Client: The target is a putative pre-16S rRNA nuclease from Candidatus Collierbacteria.

Target sequence: MNHKSKIYLSLDPGLSQIGVAISHEGKLTEPLTTLESHDLINQIKVLIKKYHPDVIVIGEPNSGPIKDMALVLHDEIKSVFSREIVLHPEDLSSQEATQKMVEGGMAKQRRQEGNHAAAAALILQDYLDIKS

Starting nanobody, numbered sequentially like the target: QVQLVESGGGLVQVGGSLRLSCVVSGSYSDDNMIGWYRQAPGKRREMVADIFDDGGPYYAGSVKGRFTISRDNAKKTSYLQMNNVKPEDTGVYYCRLLFDKEYWGQGTQVTVSS

Consultant: Every structure and binding outcome here is a prediction from a modelled complex, not a measurement.

Client: The first variant makes the binder edits F52→D, D53→T, Y58→S and R96→Y. How does it fare?

Consultant: It is predicted to be very harmful, and yields no reliable pose. In the starting template, the binder's F52 rests against target I48, H52 and R83, its Y58 lies against R83, and its D53 pairs with K49, while R96 only grazes the target. Losing aromatic surface and a charge pair together probably matters, but no single edit can be blamed.

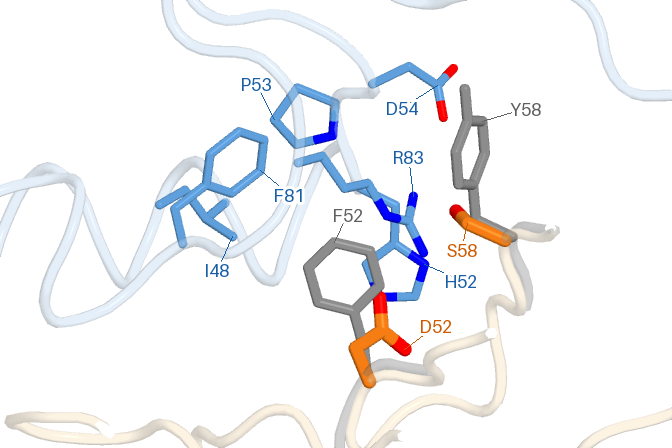
F52→D and Y58→S overlaid on the template pose near target I48, H52 and R83, with old side chains gray, new ones orange and target residues blue. Here and below, any dashes link polar atoms that lie close in one sampled model; only those that persist from model to model count as bonds in the text.

Client: What about D50→E, F52→Q and L98→M?

Consultant: That variant is predicted to bind far more weakly, with no dependable placement. The template's D50 hydrogen-bonds to target S82 and forms a salt bridge with R83, and its L98 covers the target stretch from S79 to S82. Glutamate keeps the charge but may overreach, and glutamine offers no ring.

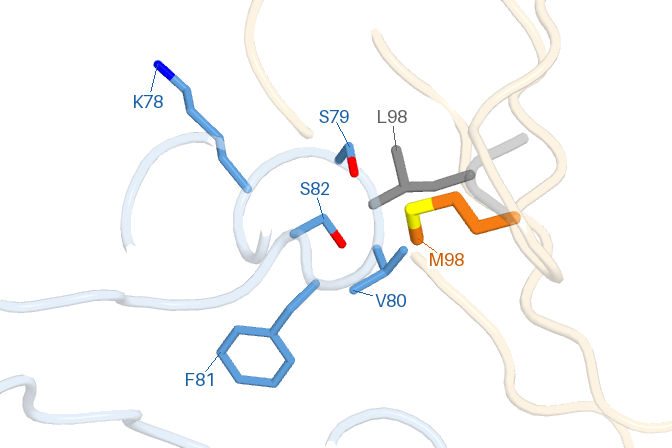
L98→M beside target S79, V80, F81 and S82.

Client: Suppose we combine D31→N, D50→A, G56→R and L98→F.

Consultant: Affinity is expected to drop sharply, and the pose becomes uncertain. The edits remove the acids that pair with target K49 and R83, add positive charge beside R83, and enlarge the side chain against V80. The lost charge complementarity is a plausible cause.

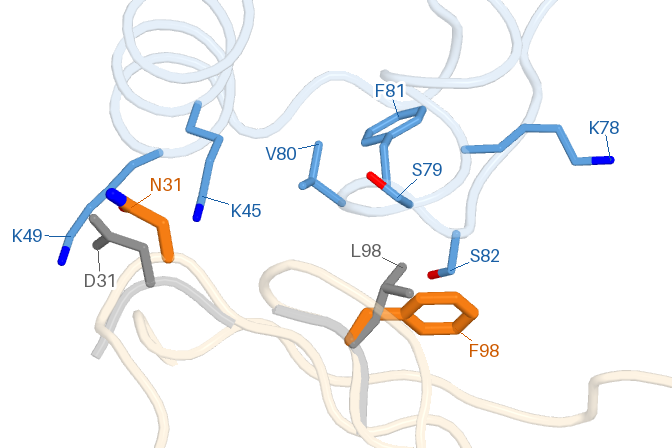
L98→F and D31→N overlaid on the template pose near target K49, V80 and F81.

Client: And G56→D alone?

Consultant: It is predicted to be strongly harmful, leaving no trustworthy pose. The binder's G56 makes a backbone hydrogen bond to target R83. An acid would seem to suit nearby target K4 and R83, so the contacts don't explain the loss.

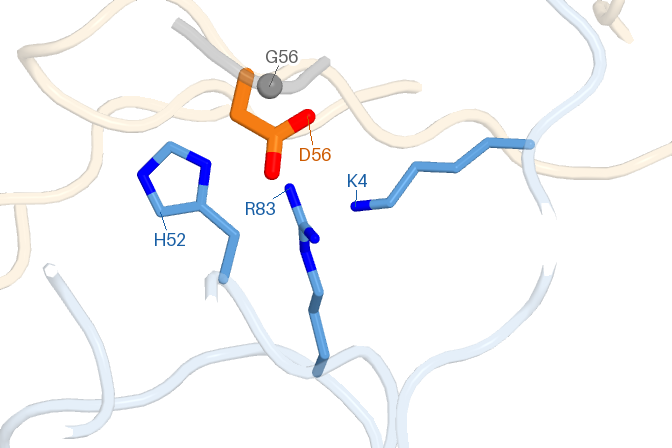
G56→D overlaid on the template pose near target K4, H52 and R83.

Client: What does K101→A do?

Consultant: It is predicted to be helpful, and this variant becomes the template. The CDR3 lysine only brushes target S79, and alanine makes no lasting contact. Elsewhere, the binder's D50 now nestles against target R83, and its Y58 against target D54. Shedding a positive charge near a basic site may help, though that is an inference.

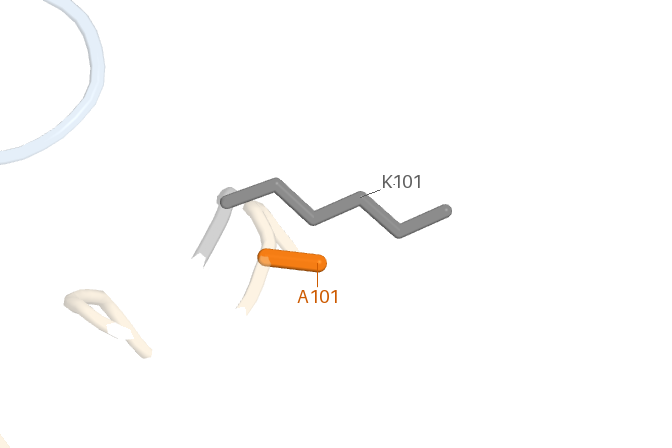
K101→A with the old binder overlaid on the new pose, and no target residue close enough to draw.

Client: On that template, how about D31→K, D50→E, F52→V and F99→I?

Consultant: The set is expected to reduce affinity greatly, and no credible pose emerges. Lysine at binder position 31 would face target K49, turning attraction into repulsion. Valine would cover less of target I48 and H52 than the ring does, and glutamate could disturb the fit at S82 and R83. The binder's F99 has no persistent contact in this template.

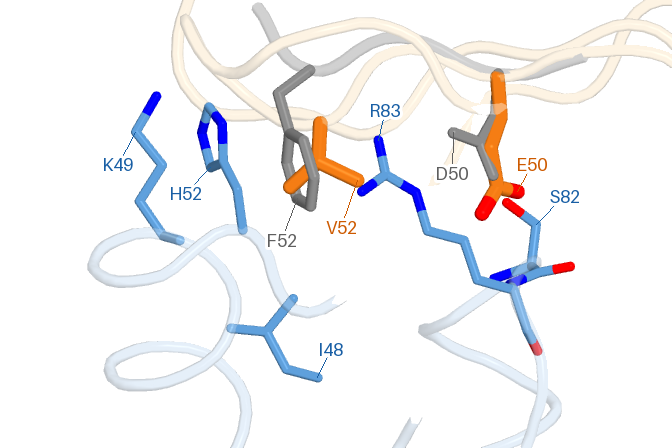
F52→V and D50→E overlaid on the template pose near target I48, H52, S82 and R83.

Client: Next is I34→M with G56→D and Y58→N.

Consultant: This one is predicted to bind more weakly, so the template stays. The binder's D56 keeps the backbone bond to target R83, and adds a salt bridge with K4 and a hydrogen bond to H52. Its N58 still touches R83 but loses the tyrosine's contact with target D54. Binder position 34 has no stable contact either way. The contacts don't clearly account for the decline.

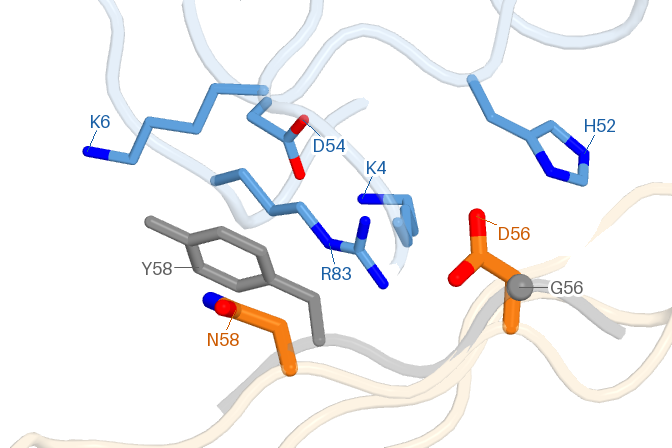
G56→D and Y58→N near target K4, H52, D54 and R83.

Client: What if G56→D and Y58→N come with L98→I?

Consultant: That combination is expected to enhance affinity, and all three edits enter the template. The binder's D56 now forms salt bridges with target K4 and R83, despite lying near target D54, and its N58 stays against R83. Its I98 sits on target V80, F81 and S82, leaving S79, whose backbone accepts a hydrogen bond from binder R96. Binder D53 trades its pairing with target K49 for a hydrogen bond to H52.

The value of D56 evidently depends on its surroundings. Since this variant also lacks I34→M, the isoleucine at 98 can't take sole credit.

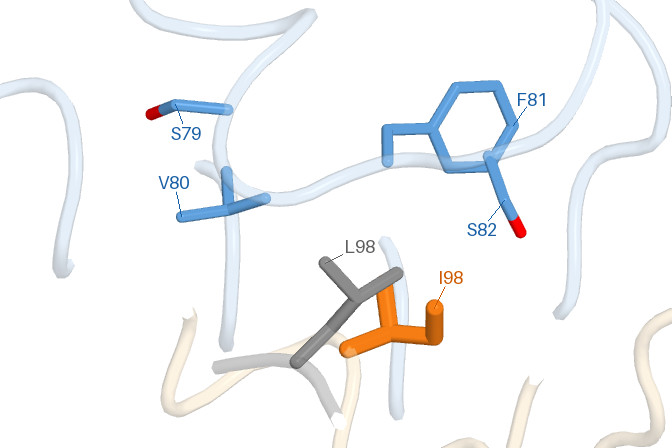
L98→I beside target S79, V80, F81 and S82.

Client: Does E102→N change anything?

Consultant: It is predicted to be harmless but no real gain, so it isn't kept. Neither side chain engages the target consistently. In CDR1, the binder's D30 takes over from D31 as the partner of target K49, which preserves that charge pair.

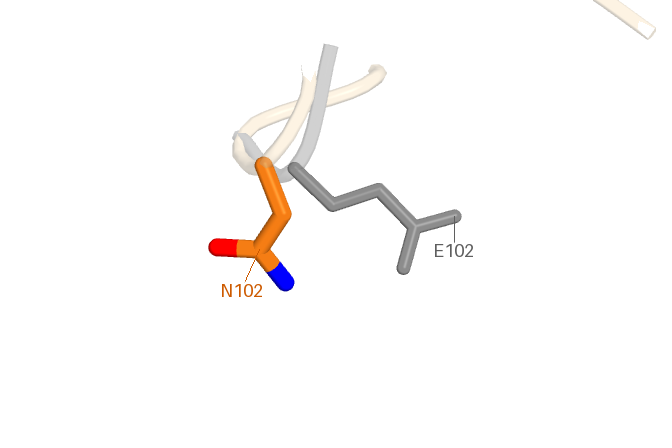
E102→N, with no target residue close enough to draw.

Client: How do I51→L, F52→Y and D56→R fare together?

Consultant: Affinity is expected to stay about the same, and the template stands. The binder's Y52 retains the ring contacts and also reaches target P53, hydrogen-bonding to its backbone. Its R56 gives up the salt bridges with target K4 and R83 and puts like charge near R83, but pairs with target D54 and bonds to the backbone of H52. Binder position 51 stays marginal. Gains and losses may cancel.

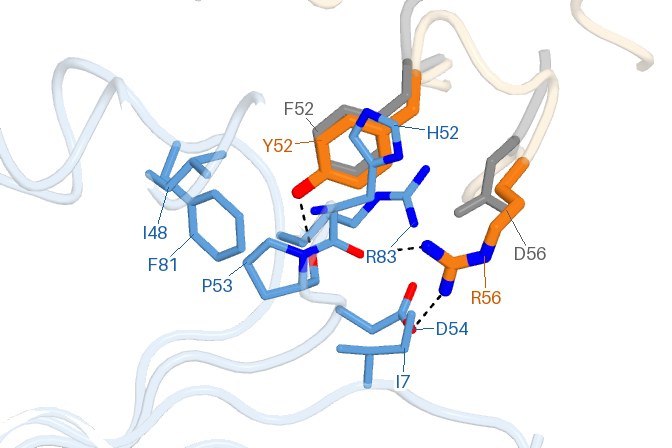
F52→Y and D56→R near target H52, P53, D54 and R83.

Client: Consider I34→M, D56→S, I98→F and A101→T.

Consultant: They are predicted to be very harmful, although a pose remains. Serine at binder position 56 only skims target H52 and R83, losing the salt bridges and backbone bond. The binder's F98 touches V80 and S82 but not F81, and its R96 loses the bond to S79. Neither M34 nor T101 holds a contact. Binder D53 regains target K49, but that apparently cannot make up for the losses.

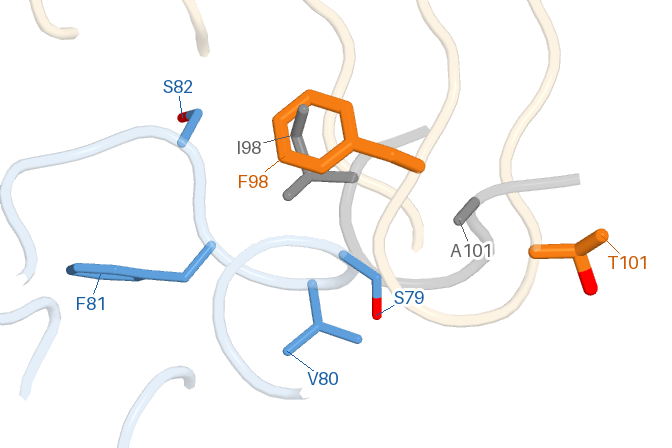
I98→F and A101→T near target S79, V80, F81 and S82.

Client: And D50→E, D54→Y and F99→N?

Consultant: Much weaker binding is predicted, with no convincing pose. In this template, the binder's F99 lies on target I48 and K49, with its backbone bonded to K45, and the binder's D54 hydrogen-bonds to target H52. Asparagine would strip away nonpolar cover, while the other edits could upset the polar contacts at H52, S82 and R83.

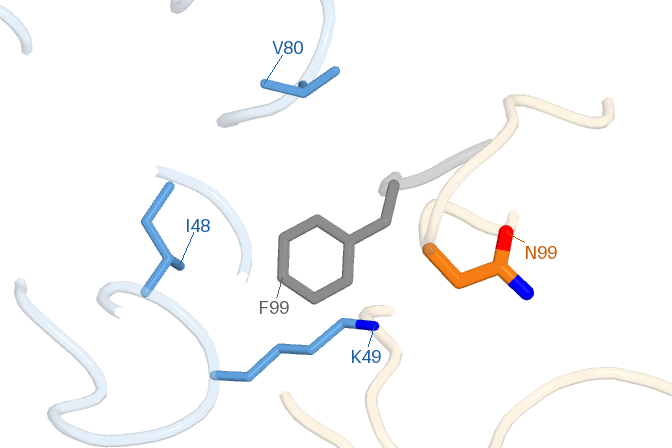
F99→N overlaid on the template pose near target I48, K49 and V80.

Client: What happens with F52→L, R96→E and A101→S?

Consultant: They are expected to reduce affinity severely, and the placement is unreliable. Leucine is hydrophobic but lacks a flat face for target I48, H52 and R83. Glutamate cannot donate the hydrogen bond that binder R96 gives to the backbone of target S79. Either could matter, while binder A101 has little contact to lose.

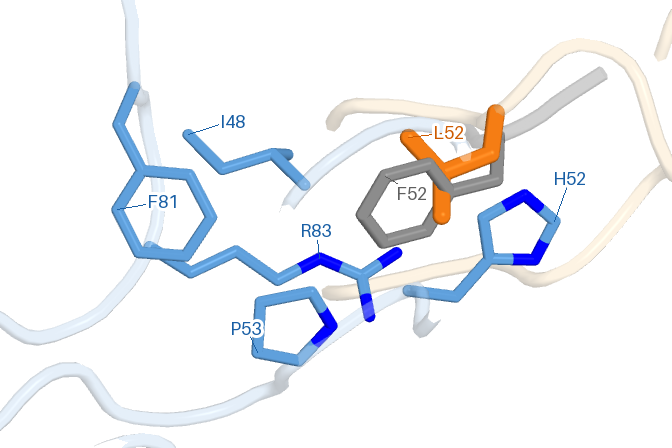
F52→L overlaid on the template pose near target I48, H52 and R83.

Client: Take D50→V, F52→N, I98→L and F99→N.

Consultant: The variant is predicted to bind far more weakly, without a settled pose. It removes both rings that touch target I48, along with the acid that grips S82 and R83. Leucine at binder position 98 served in earlier templates, so it seems the least likely cause.

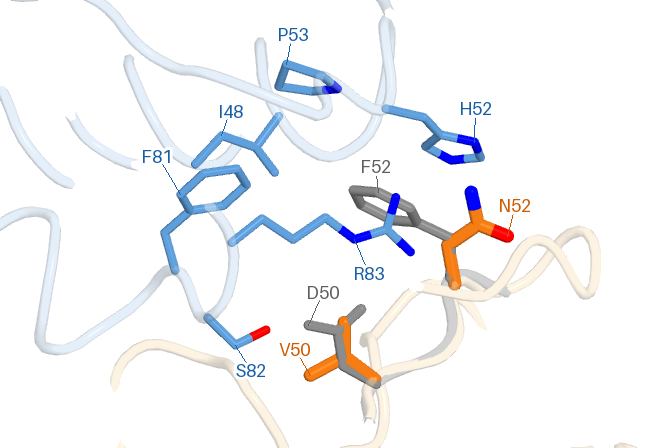
F52→N and D50→V overlaid on the template pose near target I48, H52, S82 and R83.

Client: What about F99→R by itself?

Consultant: That single edit is predicted to be highly harmful, and the pose is no longer dependable. Arginine could in principle keep the backbone bond to target K45. However, it replaces a ring lying on I48 and K49 with a positive charge near the target's lysines, which probably costs both packing and electrostatic fit.

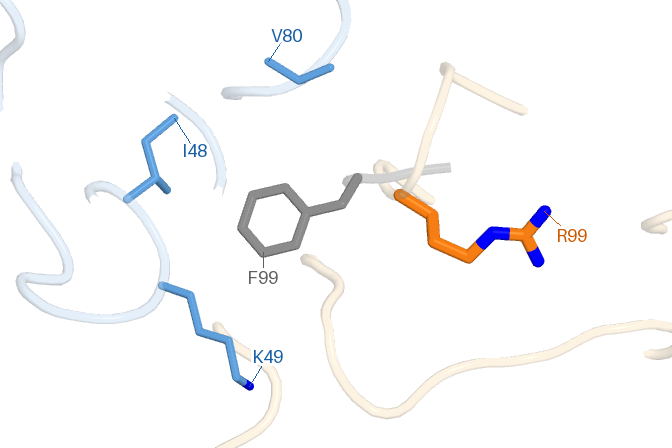
F99→R near target I48, K49 and V80.

Client: And F52→D by itself?

Consultant: A large loss of affinity is expected, again with no reliable pose. This isolates the binder's ring against target I48, H52 and R83. An acid might seem a good partner for R83, but the spot apparently needs broad packing, and a partly buried charge is costly.

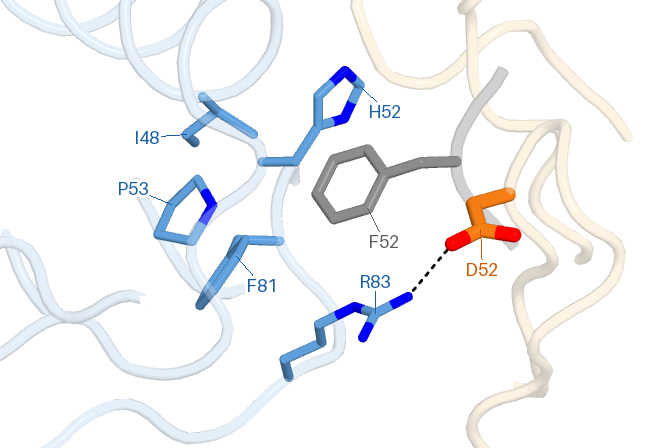
F52→D near target I48, H52, F81 and R83.

Client: How about I51→V, D54→V and I98→E?

Consultant: Together they are predicted to be very harmful, and no firm pose results. Valine cannot reproduce the hydrogen bond from binder D54 to target H52, and glutamate would press a charge against nonpolar V80 and F81. Binder I51 only grazes target R83, making it a weaker suspect.

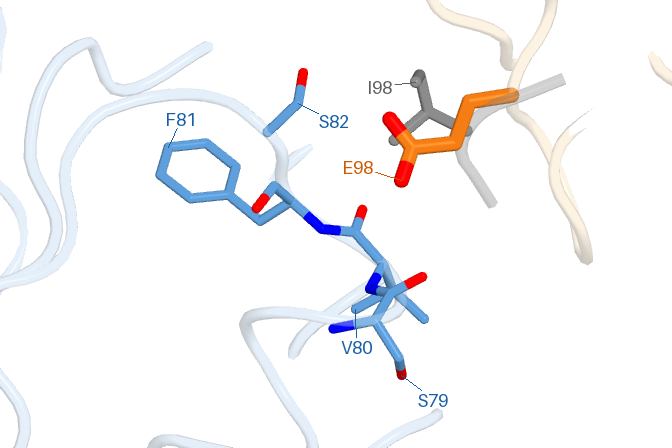
I98→E beside target S79, V80, F81 and S82.

Client: What do D30→S, I51→V, F52→Y and E102→N give?

Consultant: This variant is predicted to bind more tightly, and it becomes the template. The binder's Y52 keeps target I48, H52 and R83, adds packing on P53, and hydrogen-bonds to the P53 backbone. Binder D56 also settles against target K4. The binder's S30 and N102 have no lasting contacts, and V51 remains peripheral. Tyrosine is the most visible improvement, but it is never tested alone and also appears in a neutral variant.

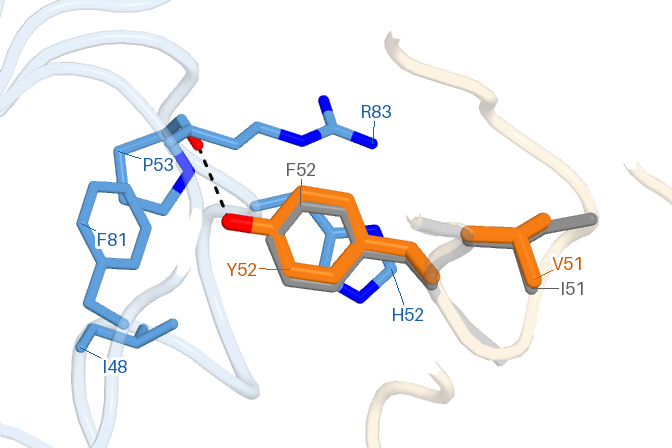
F52→Y and I51→V near target I48, H52, P53 and R83.

Client: Which design comes out best overall?

Consultant: That last one, which is predicted to bind far more tightly than the start and has a confidently modelled interface. It carries D30→S, I51→V, F52→Y, G56→D, Y58→N, L98→I, K101→A and E102→N.

Final sequence: QVQLVESGGGLVQVGGSLRLSCVVSGSYSSDNMIGWYRQAPGKRREMVADVYDDGDPNYAGSVKGRFTISRDNAKKTSYLQMNNVKPEDTGVYYCRLIFDANYWGQGTQVTVSS

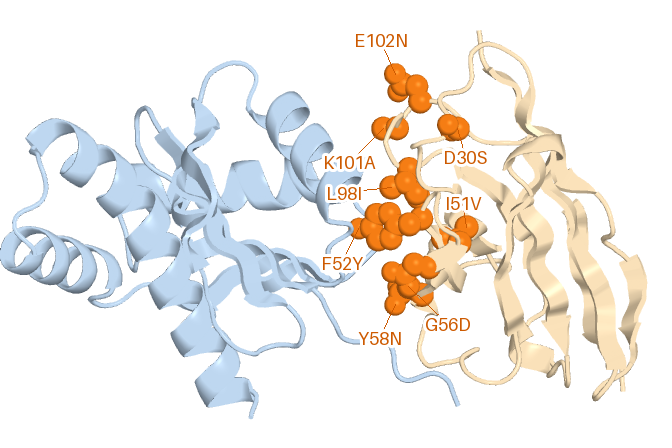
The final complex, with the target pale blue, the binder pale orange and side chains that differ from the start as orange spheres.

Client: So what does this target want from a binder?

Consultant: The predictions favor hydrophobic packing surrounded by acids that meet the target's basic residues. On the binder, position 52 wants an aromatic ring against target I48, H52 and R83, with tyrosine also reaching P53. Position 99 favors phenylalanine over target I48 and K49, and position 98 suits isoleucine or leucine against V80, F81 and S82.

Around those, the predictions favor keeping binder D50 for target S82 and R83, D31 for K49, D53 and D54 for H52, and R96 for the S79 backbone, though none is tested alone. Binder position 56 depends on context: aspartate can bridge target K4 and R83, yet it is harmful alone on the starting design, and arginine is tolerated in one combination. Alanine is favored over lysine at binder position 101.

The clearest things to avoid on the binder are an acid at 52 and arginine at 99. Other nonaromatic residues at 52, any replacement of D50, and phenylalanine or glutamate at 98 also look unfavorable, although that evidence comes only from combined edits.